The starting design is an antibody Fv set against a killer toxin Kp4 domain-containing protein from Pleosporales; the target sequence may be just one domain of that protein.

Target: MHFSTPIIGAILAFGAQVSAKGINCEGSSNCGLITANLQQIVDKAQNVGDYYVFKNGEHIACIQGGGTAQGSLCAFLQGTAGVEGWKVKQLLGFIKDHGCKKCGSVPRDYPNHNDINYSGQLTVNWVQ

Starting design: VH: QVQLQQSGAELVKPGASVKLSCKASGYDFTDYKINWVRQRPEQGLEWIGWINPYNGDTQYNEKFKGKATLTTDTSSSTAYMQLSRLTSEDSAVYFCARSNTFGGLAYWGQGTLVTVSA VL: DIVMTQSPATLSVTPGDRVSLSCRASQSVHTFLHWYQQKSHESPRLLIKYISILESGIPSRFSGSGSGSDFTLSINSVEPEDVGVYYCQNSRGGLYTFGAGTKLELK

Backbone model:
């Protein structure tokens, strides 16, 4: 009779890490080709009611692009929903105050969770 | 570095007007609002109003409507406040301050003393 | 207009104390609440923006909390250089209002 005791080794599972992506000024290459800018989005967003609830992808504010690219500069939620207008205005302010001129994104729970993968984001970007 | 440099002290008579200046440097002047804040002797802070240099929009504390007029000159990156029909109750230090987009006065000038005396 | 009420008016402390300064708004300001320190003969300094976001260069002993209409500035270990007047300020809707201030002084 052969009794071998298996050594139960702890296998450290190395899960795929999703890199954190925080507040940024990234967007479509068309962001550089339009005359619409972030300040215009911020100013137009003042008309948003504080208690209106935005859905994922719903346009918060849009400015016709101008310049050489067709389309518009728009603000909208990505990977999240159910954000009230007062919070959307705060999040837009964070993007502007970060130094972005045209396009950019901010995590929904910035700065407590500066990672869009935690709870999604508000983005300002070129749209067709 | 963001800096707000205010004009020098003013000594004026009752009934006169005065125009205070606030010269901004270290950032794109049209990106942020300029606020004005009064502090009377041994008193707290009173917000007067702001001006948005991008579009010229203003907002005033109701108490200062008709008293204060806010303007900018974007070519010189300078904000102005005119105070009219001065009384002794207008004797105070007047600050300019740059706010973040939706509030928070992160950068302050050194203040301008206005003394209204007969 | 939104009225900001600060209490106490004066707070006498010993270095090392943990202190809390209260600010109450007459209606909700959501997160549009900011805190300032003003030392004698100086311009005000922004400490905390949007309830709890510490401004760059401000010591970590300062913190902010609260929600809606009821807010607190905390100093977890008061230092002698913290003497001054502390103001809260709302920015909701583009109409700004300061509280009357809390004077922090040493015993």
């Amino acid at each position: 009779m052969h009794f071998s005791t298996p050594i139960i080794g702890a296998i450290l599972a190395f899960g795929a890490q999703v890199s954190a992506k925080g507040i940024n000024c990234e967007g479509s290459s068309n962001c550089g080709l339009i005359t619409a800018n972030l300040q215009q989005i911020v100013d137009k967003a003042q008309n948003v009611g504080d208690y209106y609830v935005f859905k994922n992808g719903e346009h918060i504010a849009c400015i016709q692009g101008g310049g050489t690219a067709q389309g518009s500069l728009c603000a909208f939620l990505q990977g999240t929903a159910g954000v009230e207008g007062w919070k959307v205005k705060q999040l837009l302010g964070f993007i502007k105050d970060h130094g972005c001129k045209k396009c950019g994104s901010v995590p929904r729970d910035y700065p407590n969770h500066n990672d869009i993968n935690y709870s999604g984001q508000l983005t300002v970007n070129w749209v067709q | 570095q963001v800096q707000l440099q205010q004009s020098g002290a003013e000594l004026v008579k009752p009934g006169a007007s005065v125009k205070l200046s606030c010269k901004a440097s270290g950032y794109d002047f049209t990106d942020y609002k300029i606020n004005w804040v009064r502090q009377r002797p041994e008193q707290g802070l009173e917000w007067i109003g702001w001006i948005n240099p991008y579009n010229g929009d203003t907002q005033y504390n109701e108490k200062f409507k008709g008293k204060a007029t806010l303007t900018t000159d974007t070519s010189s990156s300078t904000a102005y406040m005119q105070l009219s029909r001065l009384t002794s109750e207008d004797s105070a230090v007047y600050f300019c301050a740059r706010s973040n987009t939706f509030g928070g006065l992160a950068y302050w000038g050194q203040g301008t003393l206005v003394t209204v005396s007969a | 207009d939104i009225v900001m009420t600060q209490s106490p008016a004066t707070l006498s402390v010993t270095p090392g104390d943990r202190v809390s300064l209260s600010c109450r708004a007459s209606q909700s300001v959501h997160t549009f609440l900011h805190w300032y320190q003003q030392k004698s003969h100086e311009s005000p300094r922004l400490l905390i923006k949007y309830i709890s976001i510490l401004e760059s260069g401000i010591p970590s002993r300062f913190s902010g909390s609260g929600s809606g209409s009821d807010f607190t500035l905390s100093i977890n270990s008061v230092e002698p250089e913290d003497v001054g007047v502390y103001y809260c300020q709302n920015s909701r809707g583009g109409l700004y209002t300061f509280g009357a201030g809390t004077k922090l002084e040493l015993k």

Every structure and outcome here is a computational prediction, with no experimental measurement behind it. Numbering runs sequentially along each chain, with H: marking the heavy chain, L: the light chain, and no prefix the target.

The Fv straddles two helical stretches, Q39 to Q46 and W86 to D97. CDR-H3 sits centrally, with H:F102 against V42, Q46, K89 and G93, and H:T101 hydrogen-bonded to D97. On one flank, H:D28 and H:D31 form salt bridges with K101. On the other, the light chain covers W86, Q90 and F94 and reaches the loop residues D50 and Y51, where L:R92 pairs with D50.

## Candidate 1: H:N100→L

The asparagine at this CDR-H3 position rests against D97. With leucine in its place, the candidate outperforms the start in silico and becomes the working design.

Leucine lies against the same aspartate, and H:N52 gains a hydrogen bond to D43. The asparagine was not hydrogen-bonding to D97, so a nonpolar side chain may fill the space with less cost in shedding water.

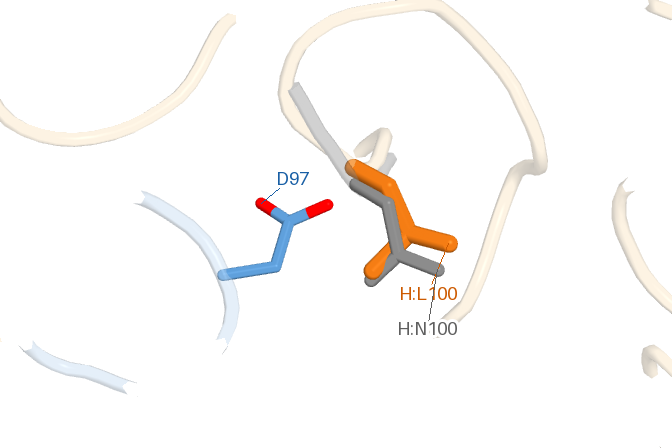
H:N100→L beside D97, with the old side chain in gray, the new one in orange and the target in blue. These views use one predicted model apiece and draw its polar contacts as dashes; the text follows the consensus of the predictions, so the two can differ.

## Candidate 2: H:Y32→R

In the working design, this CDR-H1 tyrosine hydrogen-bonds to the backbone of K96. Arginine makes no appreciable difference in silico and is not kept.

It bonds to the backbone of D97 instead, and polar contacts appear from H:D31 to K96, H:Y54 to N37 and H:N55 to D43. Its positive charge lies close to that of K96, however, which may cancel those gains.

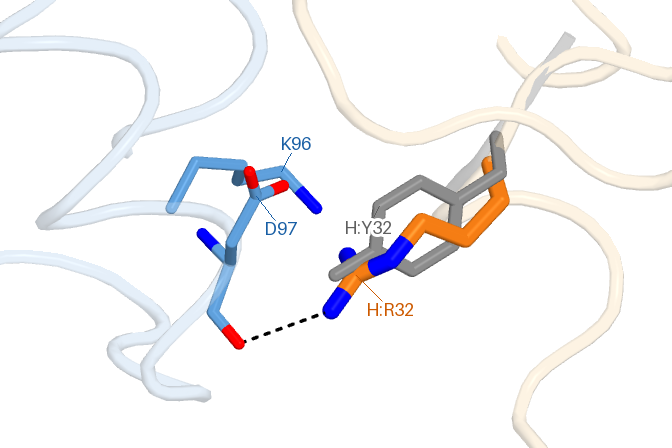
H:Y32→R with K96 and D97.

## Candidate 3: L:Y50→F

This CDR-L2 tyrosine lies across Q90 and F94. Without its hydroxyl, the candidate performs on a par with the working design in silico, so tyrosine stays.

Phenylalanine touches the same residues, suggesting that the ring does the work here.

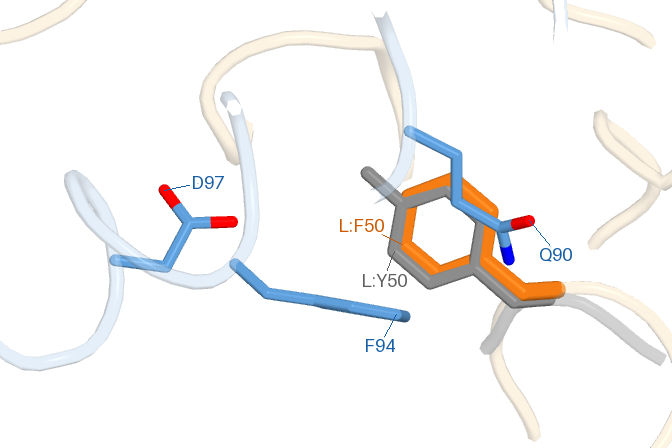
L:Y50→F with Q90, F94 and D97.

## Candidate 4: H:N55→H

H:N55, in CDR-H2, only grazes D43. The histidine candidate comes out level in silico, and the working design is unchanged.

Histidine hydrogen-bonds to D43, but H:N52 stops doing so and H:T101 loses touch with K96. The aspartate appears simply to have exchanged partners.

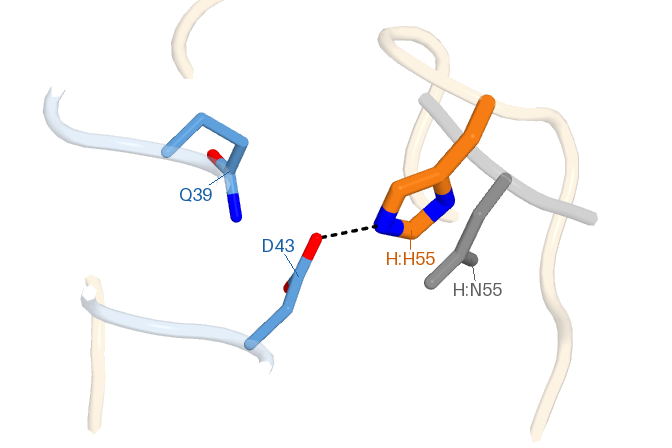
H:N55→H with Q39 and D43.

## Candidate 5: H:D31→T / L:H30→F / L:L95→R

H:D31 rests against K96, bonds to it through the backbone and forms a salt bridge with K101. L:H30, in CDR-L1, contacts Y51 and W86 and hydrogen-bonds to Y51, while L:L95, in CDR-L3, has no lasting target contact. The combination outperforms the working design in silico, and all three substitutions are carried forward.

Threonine keeps the backbone bond but gives up K101. Phenylalanine drops the hydrogen bond and spreads over D50, Y51 and W86, while the arginine stays clear of the target. Elsewhere, H:Y32 gains a bond to D97 and H:T101 leaves K96. A nonpolar ring plausibly suits the aromatic patch of Y51 and W86, but no single substitution can take the credit.

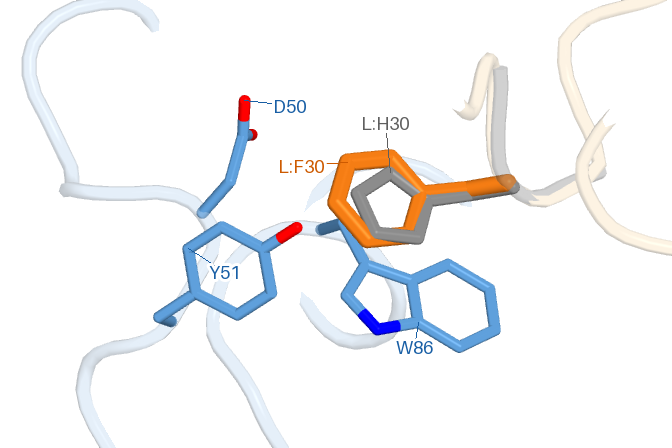
L:H30→F with D50, Y51 and W86.

## Candidate 6: H:L100→A / L:F30→I / L:R92→K

H:L100 leans on D97, L:F30 covers D50, Y51 and W86, and L:R92 in CDR-L3 makes the salt bridge to D50. This candidate underperforms by a wide margin in silico and is dropped.

Alanine no longer reaches the target. Isoleucine keeps the phenylalanine's neighbors, but lysine misses D50 and merely brushes Y51. The H:N52 bond to D43, the L:T31 bond to Q90 and the H:Y54 contact with Q40 also disappear. Lost packing and the broken salt bridge may both contribute; keeping a positive charge does not guarantee keeping its partner.

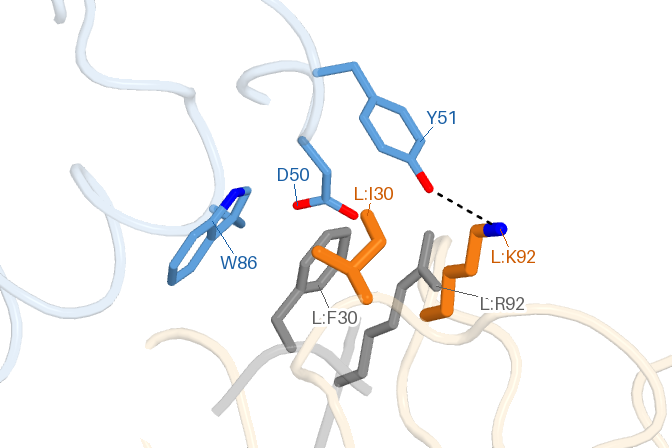
L:F30→I and L:R92→K with D50, Y51 and W86.

## Candidate 7: H:N55→D / L:F30→G / L:I53→V

H:N55 sits at the edge of D43, L:F30 occupies the aromatic patch, and L:I53 in CDR-L2 meets F94 and P111. In silico, the result severely underperforms the working design, which stays.

The complex cannot be modelled reliably, so there are no new contacts to interpret. Removing a ring, shortening a hydrophobic side chain and placing an acid near D43 are all possible causes.

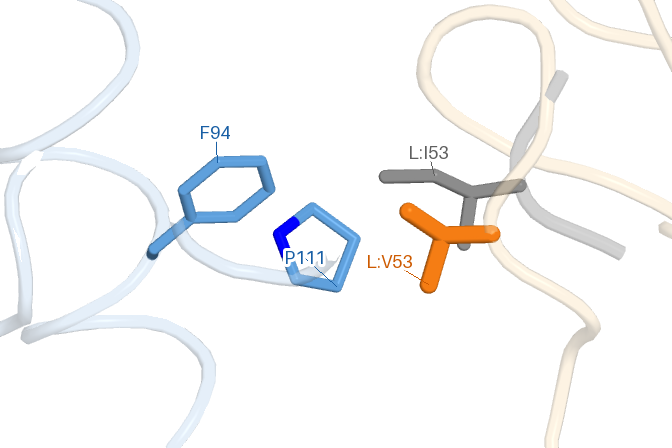
L:I53→V with F94 and P111.

## Candidate 8: H:Y54→H / H:N55→R / L:F30→W

In CDR-H2, H:Y54 lies along Q39 and Q40 and H:N55 skims D43; L:F30 sits over D50, Y51 and W86. Together the substitutions underperform in silico, and none is kept.

Histidine retains Q39 and bonds to D43 while H:N52 loses that bond, and arginine hardly engages D43. Tryptophan covers the same patch and adds a hydrogen bond to Y51. H:T101 and H:F102 both leave V42, as H:F102 picks up Q90 and H:Y32 settles against K96. That shift of CDR-H3 may outweigh the new bonds, though its source is unclear.

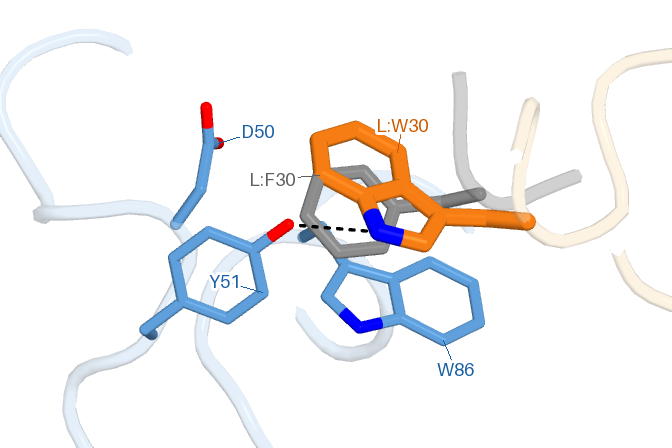
L:F30→W with D50, Y51 and W86.

## Candidate 9: L:F32→M

This CDR-L1 phenylalanine contacts W86 and Q90. Methionine underperforms it in silico, so the ring remains.

The new side chain reaches only Q90. A flexible chain is probably a poor replacement for a flat aromatic surface against W86.

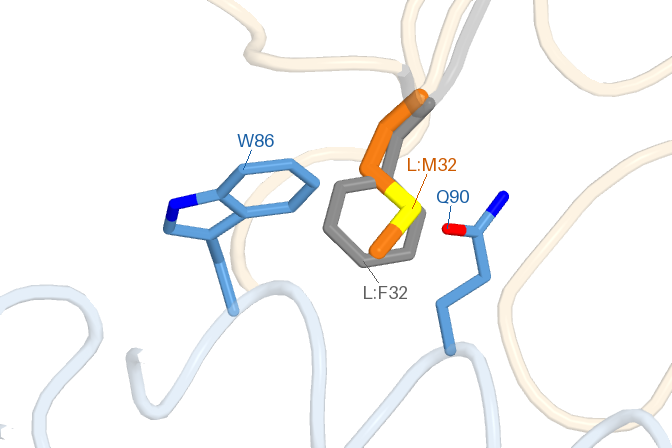
L:F32→M with W86 and Q90.

## Candidate 10: L:F30→W

Here tryptophan is the only change, replacing the ring over D50, Y51 and W86. The candidate heavily underperforms in silico and is set aside.

Tryptophan again bonds to Y51, but L:R92 loses its salt bridge to D50 and L:F32 loses W86. H:T101 leaves V42 and, along with H:Y32, touches K96. The larger ring may crowd its neighbors. Candidate 8 carries it with a smaller penalty and keeps the salt bridge, so its cost seems to depend on context.

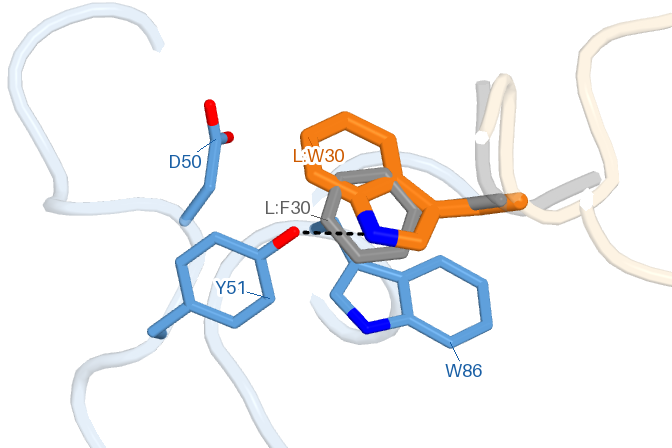
L:F30→W with D50, Y51 and W86.

## Candidate 11: H:T31→E

The CDR-H1 threonine holds K96 through a backbone hydrogen bond. Glutamate leaves performance in silico essentially unchanged and is not adopted.

It preserves that bond and restores a salt bridge to K101. The ion pair may be too exposed to water to add much. Aspartate, threonine and glutamate all support the backbone bond.

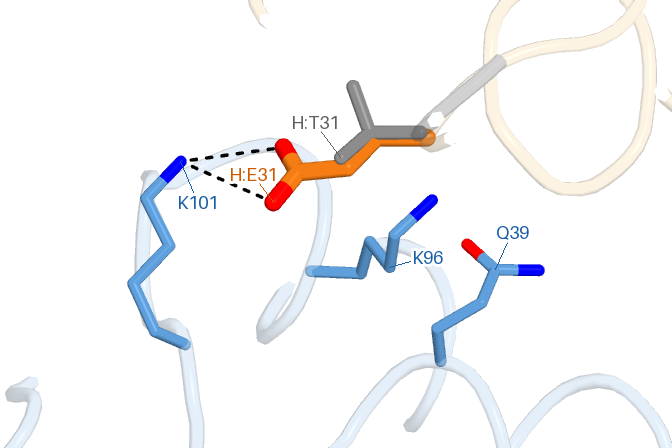
H:T31→E with Q39, K96 and K101.

## Candidate 12: H:Y32→W / H:N52→F / H:L100→G

H:Y32 hydrogen-bonds to D97 and the K96 backbone, H:N52 in CDR-H2 bonds to D43, and H:L100 rests on D97. The working design stays, since this set underperforms it in silico.

Tryptophan touches D97 without either bond, phenylalanine meets Q39 instead of D43, and glycine scarcely reaches D97. H:Y54 also loses Q40, and H:T101 and H:F102 lose V42. Added bulk seems not to repay the lost polar bonds and leucine packing, although these effects cannot be separated.

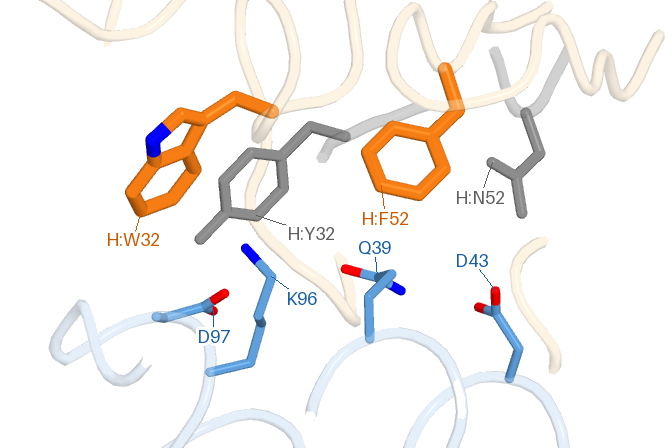
H:Y32→W and H:N52→F with Q39, D43, K96 and D97.

## Candidate 13: L:F30→Y

This substitution adds just a hydroxyl to the ring covering D50, Y51 and W86. It underperforms drastically in silico, and phenylalanine is retained.

Tyrosine keeps those contacts and bonds to Y51, but the L:R92 salt bridge to D50 and the H:N52 bond to D43 are lost. As with tryptophan alone, a larger ring seems to gain its bond at the expense of the neighboring ion pair. The smaller starting histidine accommodates both.

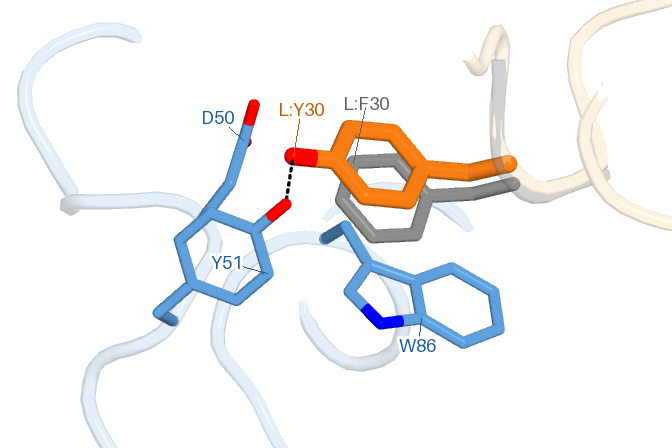
L:F30→Y with D50, Y51 and W86.

## Candidate 14: H:Y32→D / H:L100→R / H:T101→S

H:Y32 bonds to the K96 backbone and to D97, and H:L100 lies against D97. H:T101 touches V42 and G93 and holds D97 through both backbone and side-chain bonds. In silico the candidate underperforms, and it is not carried forward.

Aspartate forms a salt bridge with K96. Arginine makes backbone hydrogen bonds with that lysine but brings a like charge close to it. Serine touches G93 and K96 and still bonds to D97, yet loses V42 and the backbone bond, while H:F102 leaves G93. Loosening the hold on D97 and V42 plausibly costs more than K96 returns.

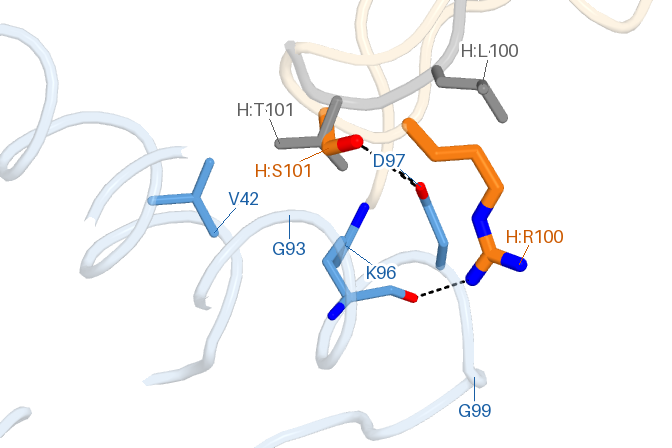
H:T101→S and H:L100→R with V42, G93, K96, D97 and G99.

## The final design and what the target wants

The best design overall is candidate 5, carrying H:D31→T / H:N100→L / L:H30→F / L:L95→R. It far outperforms the start in silico, and its interface is modelled with confidence.

Final design: VH: QVQLQQSGAELVKPGASVKLSCKASGYDFTTYKINWVRQRPEQGLEWIGWINPYNGDTQYNEKFKGKATLTTDTSSSTAYMQLSRLTSEDSAVYFCARSLTFGGLAYWGQGTLVTVSA VL: DIVMTQSPATLSVTPGDRVSLSCRASQSVFTFLHWYQQKSHESPRLLIKYISILESGIPSRFSGSGSGSDFTLSINSVEPEDVGVYYCQNSRGGRYTFGAGTKLELK

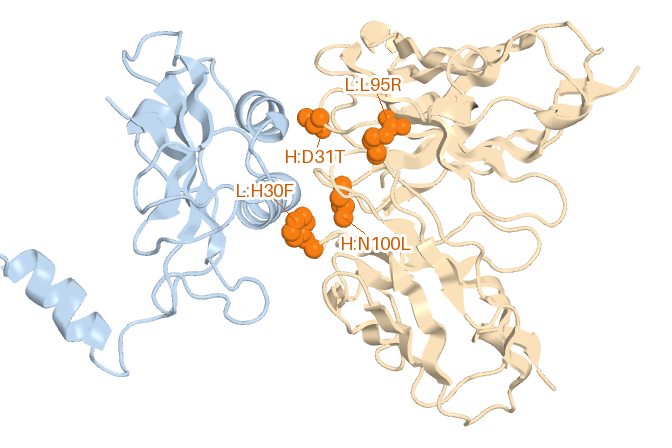
The whole final complex, with the target in pale blue, the binder in pale orange and the side chains that differ from the start as orange spheres.

At the center, the predictions favor leucine at H:100 against D97, with H:Y32 and H:T101 supplying hydrogen bonds to that aspartate. H:F102, never varied, provides a ring against V42, Q46, K89 and G93. Nearby, H:N52 bonds to D43 and H:Y54 covers Q39 and Q40. Extra polar contacts from H:31 or H:55 bring no predicted gain.

On the light chain, the predictions favor phenylalanine at L:30 and L:32 around W86, with arginine at L:92 reaching D50. Either tyrosine or phenylalanine serves at L:50, beside L:I53 on F94.

The clearest things to avoid are tyrosine or tryptophan at L:30 and methionine at L:32. Shrinking H:100, H:101 or L:53, or replacing L:R92, also looks unfavorable, though only on evidence from combined substitutions. Throughout, a new hydrogen bond is not predicted to help when it displaces an existing interaction.